Interviewer: The target is a DUF4325 domain-containing protein from Bacteroidales.

Target sequence: MQTLLLADLIGTELQSRTEAKRILTYISSSTYEKDIVIDFQGVMFISRSFADEFCEITEQHKLTHTIDVINKNEYVETVLDIVLRNRYQPKNVPDTGETKTFRDMDSLSEFLLTI

Starting nanobody: QVQLQESGGGLVMTGGSLRLSCAVSGRTSIIDAIAWFRQAPGKEREFVSGMRWDTGRTYSADSVKDRFTISRDKTKNTVYLQMNSLKPEDTAVYYCAALLSPGSSNVYAPEKYLYWGQGTQVTVSS

Designer: All structures and changes in binding here are computed, not measured.

Interviewer: Numbering sequentially along each chain, what does the nanobody's p.Pro102Gly + p.Ser105Gly do?

Designer: Predicted binding is weaker, with no reliable pose. In CDR3, Pro102 rests against the target's Phe54, Cys55, Val69, Leu80 and Leu84, while Ser105 hydrogen-bonds to its Glu77. Glycines probably sacrifice packing and loosen the loop. The starting design remains the current lead.

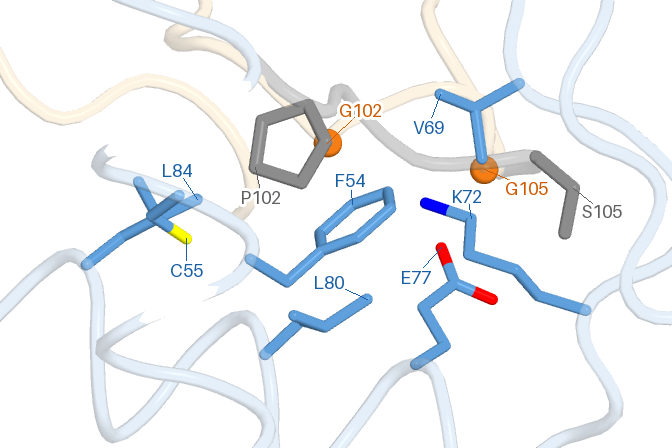
Substitutions p.Pro102Gly + p.Ser105Gly near Phe54, Val69 and Glu77, with old side chains gray, new ones orange and target residues blue. Throughout, dashed lines are the polar contacts of just the one model drawn; the text follows the consensus of the predictions, so the two can differ.

Interviewer: What about p.Ser29Glu + p.Arg57Asn?

Designer: Predicted affinity is essentially unchanged, so neither is kept. CDR1 residue 29 touches the target's Leu63 either way, and CDR2 residue 57 loses only a glancing contact with the target's Asp68.

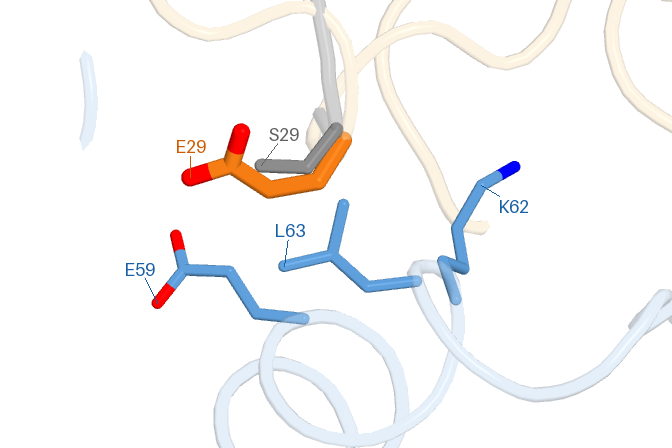
Substitution p.Ser29Glu beside the target's Glu59, Lys62 and Leu63.

Interviewer: And p.Ser101Ile + p.Ser104Ala, in CDR3?

Designer: Predicted binding is much stronger, making this the current lead. The serines hydrogen-bond to the target's Lys62 and Glu77, respectively. Ile101 instead lies against its Glu77, Asp81 and Leu84, while Ala104 only grazes Lys72 and Glu77. The pose shifts: the binder's Pro102 leaves Leu80 and Leu84, and its Gln1, Ser29 and Asp54 gain packing against Tyr88, Glu59 and Lys62, respectively. Covering this helical surface with hydrocarbon may outweigh the lost hydrogen bonds, though neither substitution is isolated.

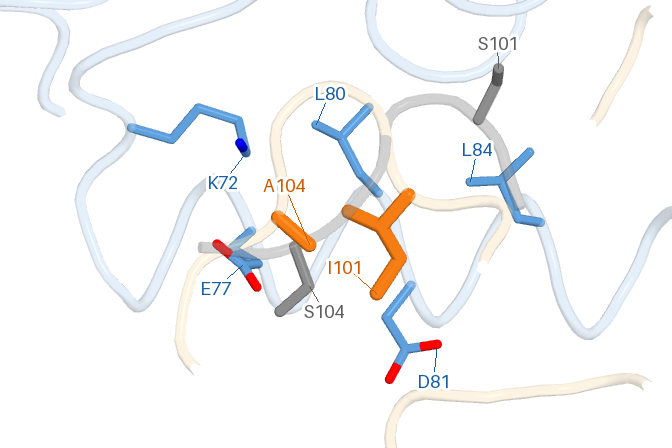
Substitutions p.Ser101Ile + p.Ser104Ala near the target's Glu77, Asp81 and Leu84, with the old binder overlaid on the new pose.

Interviewer: How does p.Leu114Tyr + p.Tyr115Trp compare?

Designer: Predicted affinity is lower. At CDR3's end, Leu114 nestles against the target's Arg85, Tyr88 and Gln89; tyrosine instead hydrogen-bonds to Asp81 and touches Leu84 and Arg85. Trp115 meets the target's Tyr88 and Pro90 but lacks Tyr115's hydrogen bond to the Tyr88 backbone. The binder's Ser29 also loses packing against Glu59. The new contacts apparently don't repay those lost.

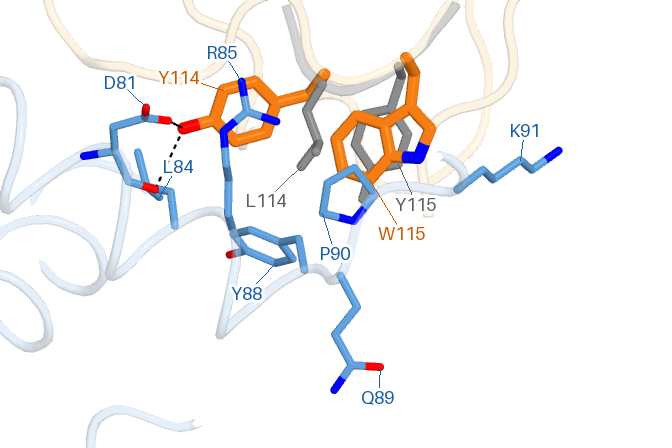
Substitutions p.Leu114Tyr + p.Tyr115Trp beside the target's Asp81, Arg85, Tyr88 and Pro90.

Interviewer: What happens with p.Arg27Lys + p.Arg52Phe?

Designer: This candidate has weaker predicted binding. In CDR1, lysine preserves Arg27's salt bridge to the target's Glu59 but not its packing against Tyr88. The binder's Ser29 loses Glu59, and its Asp54 loses packing against Lys62. CDR2 residue 52 has no lasting target contact either way, so any effect there is probably indirect.

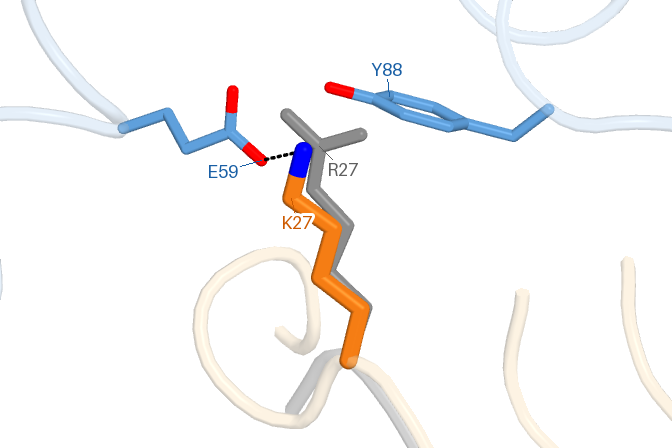
Substitution p.Arg27Lys with the target's Glu59 and Tyr88.

Interviewer: And p.Ile101Pro + p.Pro110Val?

Designer: Predicted affinity is far lower, and the pose becomes uncertain. Proline may distort CDR3 where Ile101 meets the target's Glu77, Asp81 and Leu84. Pro110 has no stable target contact, but could help shape the loop.

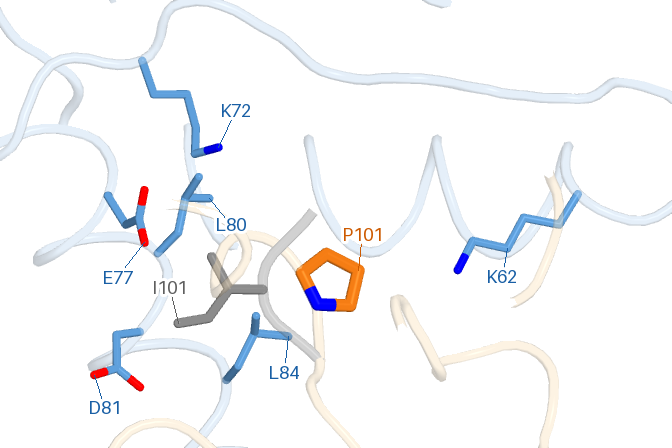
Substitution p.Ile101Pro overlaid on the earlier pose, near the target's Glu77, Asp81 and Leu84.

Interviewer: What comes of p.Ile30Tyr + p.Ile101Tyr?

Designer: Much weaker predicted binding, without a dependable pose. CDR1's Ile30 sits against the target's Glu59 and Tyr88, and Ile101 against the helix carrying Leu84. Aromatic rings may be too bulky for one or both sites.

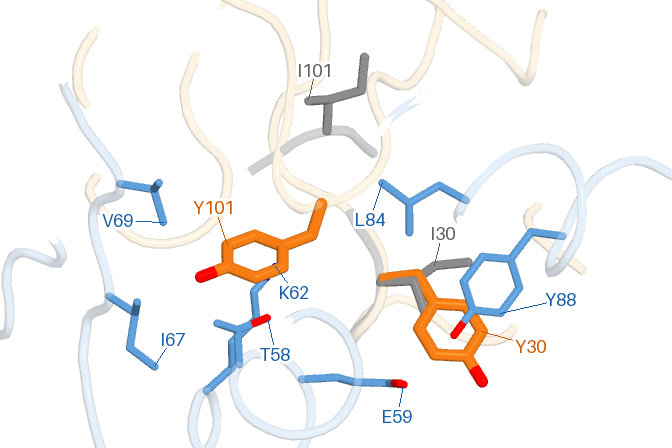
Substitutions p.Ile30Tyr + p.Ile101Tyr overlaid on the earlier pose, near the target's Glu59, Leu84 and Tyr88.

Interviewer: How about p.Ile101Val + p.Gly103Asn?

Designer: Predicted affinity comes out lower. Valine reaches the same target residues as isoleucine, while Asn103 keeps glycine's backbone hydrogen bond to the target's Lys72 and adds one to the Val69 backbone. The contacts don't explain the decline; valine may fill less space, or asparagine may strain the loop.

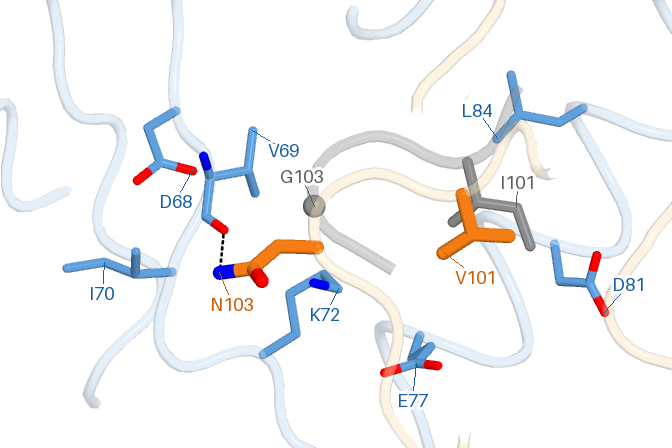
Substitutions p.Ile101Val + p.Gly103Asn near the target's Val69, Lys72 and Leu84.

Interviewer: And p.Arg27Asn + p.Gly103Ala?

Designer: Predicted binding is far weaker, with no trustworthy pose. Neutral asparagine cannot reproduce Arg27's salt bridge to the target's Glu59. Alanine may also restrict the backbone where Gly103 bonds to the target's Lys72.

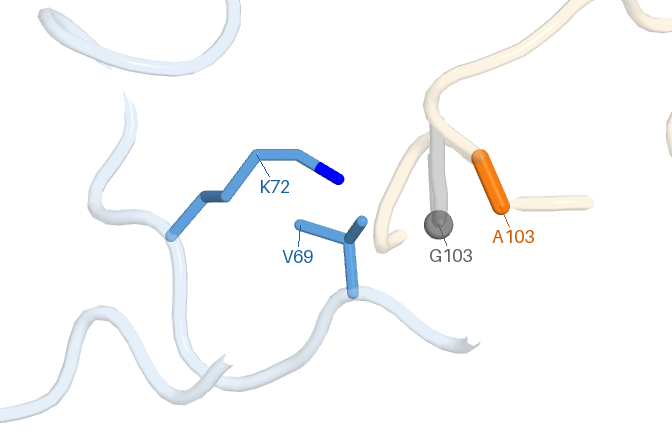
Substitution p.Gly103Ala beside the target's Val69 and Lys72.

Interviewer: What does p.Arg27Lys + p.Ser105Leu give?

Designer: Higher predicted affinity, and this becomes the current lead. Leu105 gives up serine's side-chain hydrogen bond to the target's Glu77, keeps the backbone one, and lies along Glu74 and Glu77. Glutamates have hydrocarbon stems that a leucine can cover. Lys27 retains the bridge to Glu59 but loses Tyr88; the binder's Ser29 also leaves Glu59, and its Ile101 leaves Glu77. Since Lys27 appeared in a candidate with weaker predicted binding, leucine is the likelier contributor, though it is never tested alone.

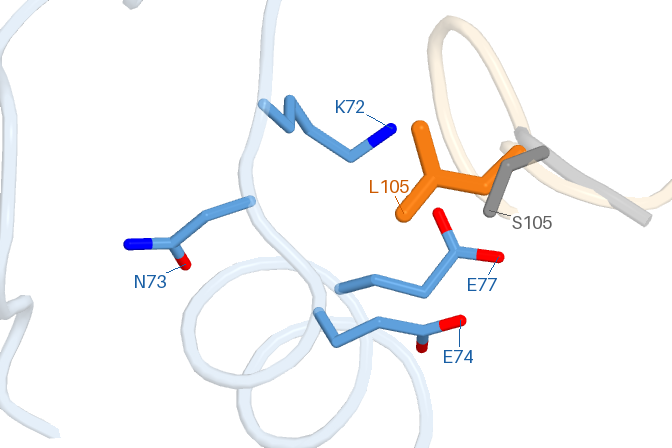
Substitution p.Ser105Leu near the target's Glu74 and Glu77, with the old binder overlaid on the new pose.

Interviewer: What about p.Asp54Asn + p.Glu111His?

Designer: Predicted binding stays about level, and the current lead stands. In CDR2, Asn54 still touches the target's Lys62 but loses Asp54's contact with Thr66 and hydrogen bond to the Ile67 backbone. CDR3 residue 111 bonds to the target's Arg85 through its own backbone, which may explain why histidine is tolerated.

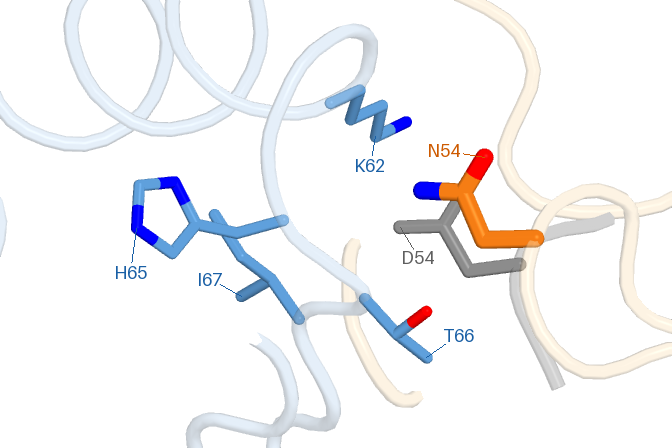
Substitution p.Asp54Asn beside the target's Lys62, Thr66 and Ile67.

Interviewer: And p.Glu111Pro + p.Tyr113Phe?

Designer: Predicted affinity is much lower, and no convincing pose emerges. Proline constrains the backbone, possibly disturbing Glu111's bond to the target's Arg85. Tyr113 makes no persistent target contact, although its hydroxyl could matter within the nanobody.

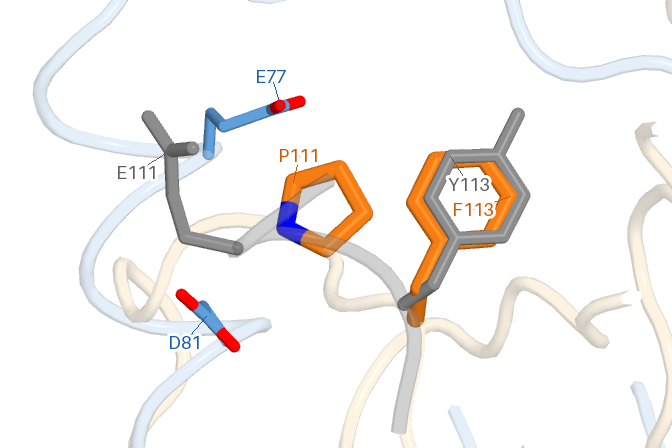
Substitutions p.Glu111Pro + p.Tyr113Phe overlaid on the earlier pose, with the target's Glu77 and Asp81.

Interviewer: How does p.Ile31Val + p.Asn106Pro fare?

Designer: It gives weaker predicted binding. CDR1 residue 31 keeps its backbone hydrogen bond to the target's Lys62. Pro106 loses asparagine's faint touch on the target's Glu77, and neighbouring Leu105 stops packing against Glu74 and Glu77, perhaps because proline reshapes CDR3.

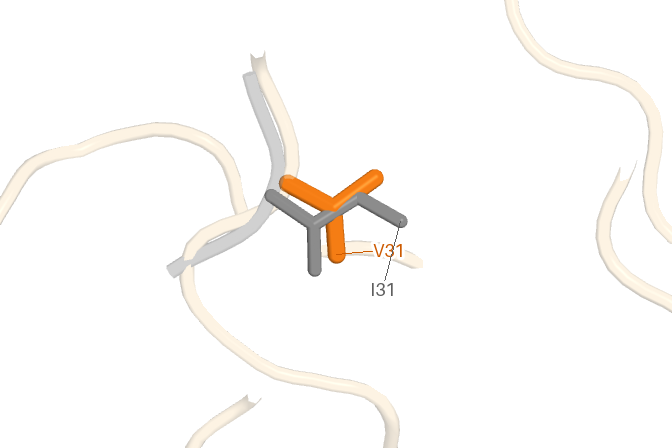
Substitution p.Ile31Val, with no target residue close enough to draw.

Interviewer: What about p.Ile30Thr + p.Leu105Tyr?

Designer: Predicted affinity ends up far lower. Thr30 still meets the target's Glu59 and Tyr88, but is smaller and more polar than isoleucine. Tyr105 keeps leucine's contacts with the target's Glu77 and loses Glu74. The pose shifts, and the binder's Leu114 leaves Tyr88, suggesting a poorer fit beyond the substituted sites.

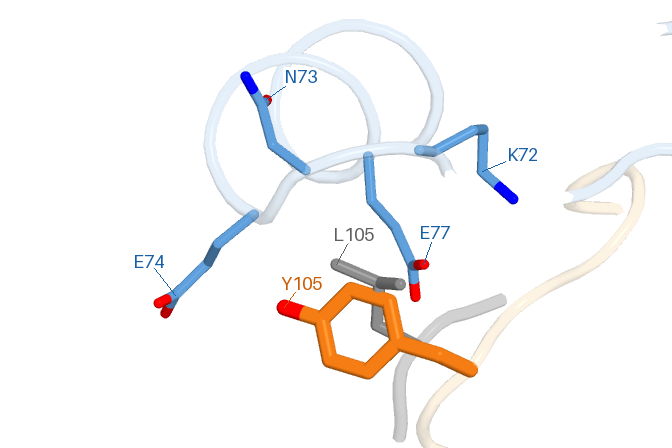
Substitution p.Leu105Tyr beside the target's Glu74 and Glu77.

Interviewer: And p.Ile30Leu + p.Lys112Arg?

Designer: Binding is predicted to be weaker. Leu30 keeps the target's Glu59 and Tyr88 as partners, and CDR3's Arg112 adds a salt bridge with Asp81 to lysine's existing one with Glu77. These contacts don't account for the result, though leucine's different branching might fit less snugly.

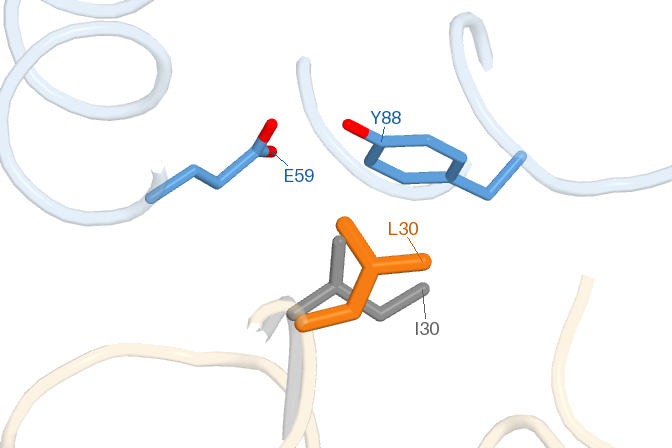
Substitution p.Ile30Leu with the target's Glu59 and Tyr88.

Interviewer: What happens with p.Lys27Leu + p.Leu105Val?

Designer: Predicted binding is much weaker, and the pose is unresolved. Leu27 has no charge to pair with the target's Glu59 as lysine does, and Val105 may be too short to span its Glu74 and Glu77.

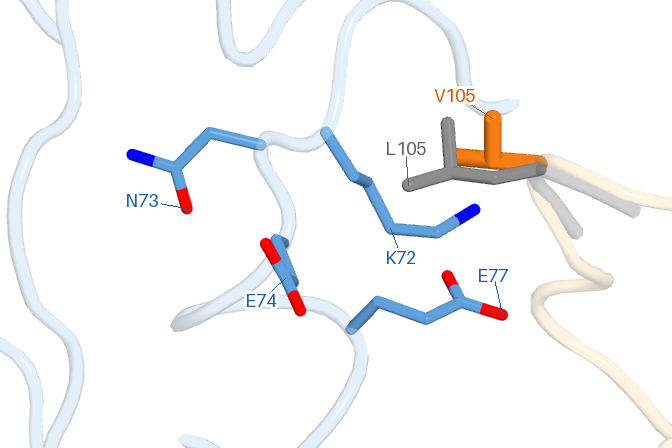
Substitution p.Leu105Val near the target's Glu74 and Glu77.

Interviewer: Which design is best overall?

Designer: The one carrying p.Arg27Lys + p.Ser101Ile + p.Ser104Ala + p.Ser105Leu. Its predicted binding is much stronger than the starting nanobody's, with moderate confidence in the interface.

Final sequence: QVQLQESGGGLVMTGGSLRLSCAVSGKTSIIDAIAWFRQAPGKEREFVSGMRWDTGRTYSADSVKDRFTISRDKTKNTVYLQMNSLKPEDTAVYYCAALLIPGALNVYAPEKYLYWGQGTQVTVSS

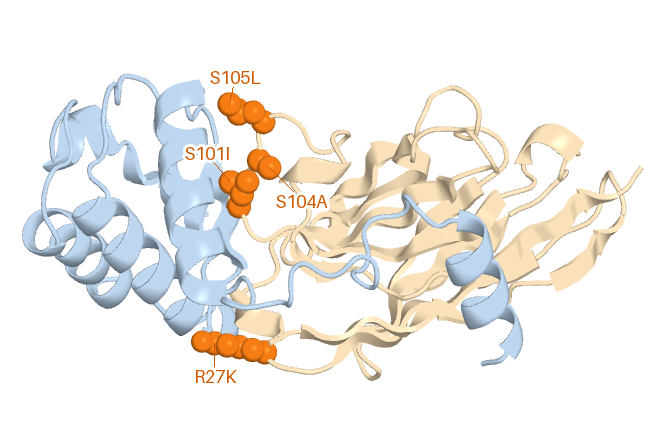
The final complex, with the target pale blue, the binder pale orange and side chains differing from the start as orange spheres.

Interviewer: What does this target want from a binder?

Designer: The predictions favor a largely nonpolar CDR3 tip: Ile101 against the target's Asp81 and Leu84, Pro102 against Phe54 and Val69, Gly103 bonding to Lys72, and Leu105 along Glu74 and Glu77. Around the target's Tyr88, they favor keeping the binder's Ile30, Leu100, Leu114 and Tyr115. Positive side chains at binder positions 27 and 112 pair with Glu59 and Glu77, respectively, while positions 29, 54, 57 and 111 tolerate the replacements tried.

They disfavor new prolines or glycines in CDR3, aromatics at 30, 101, 105 or 114, and losing the charge at 27. Because substitutions come in pairs, these individual preferences are inferences. Added hydrogen bonds or salt bridges do not guarantee higher predicted affinity; side-chain fit and loop shape appear to matter more.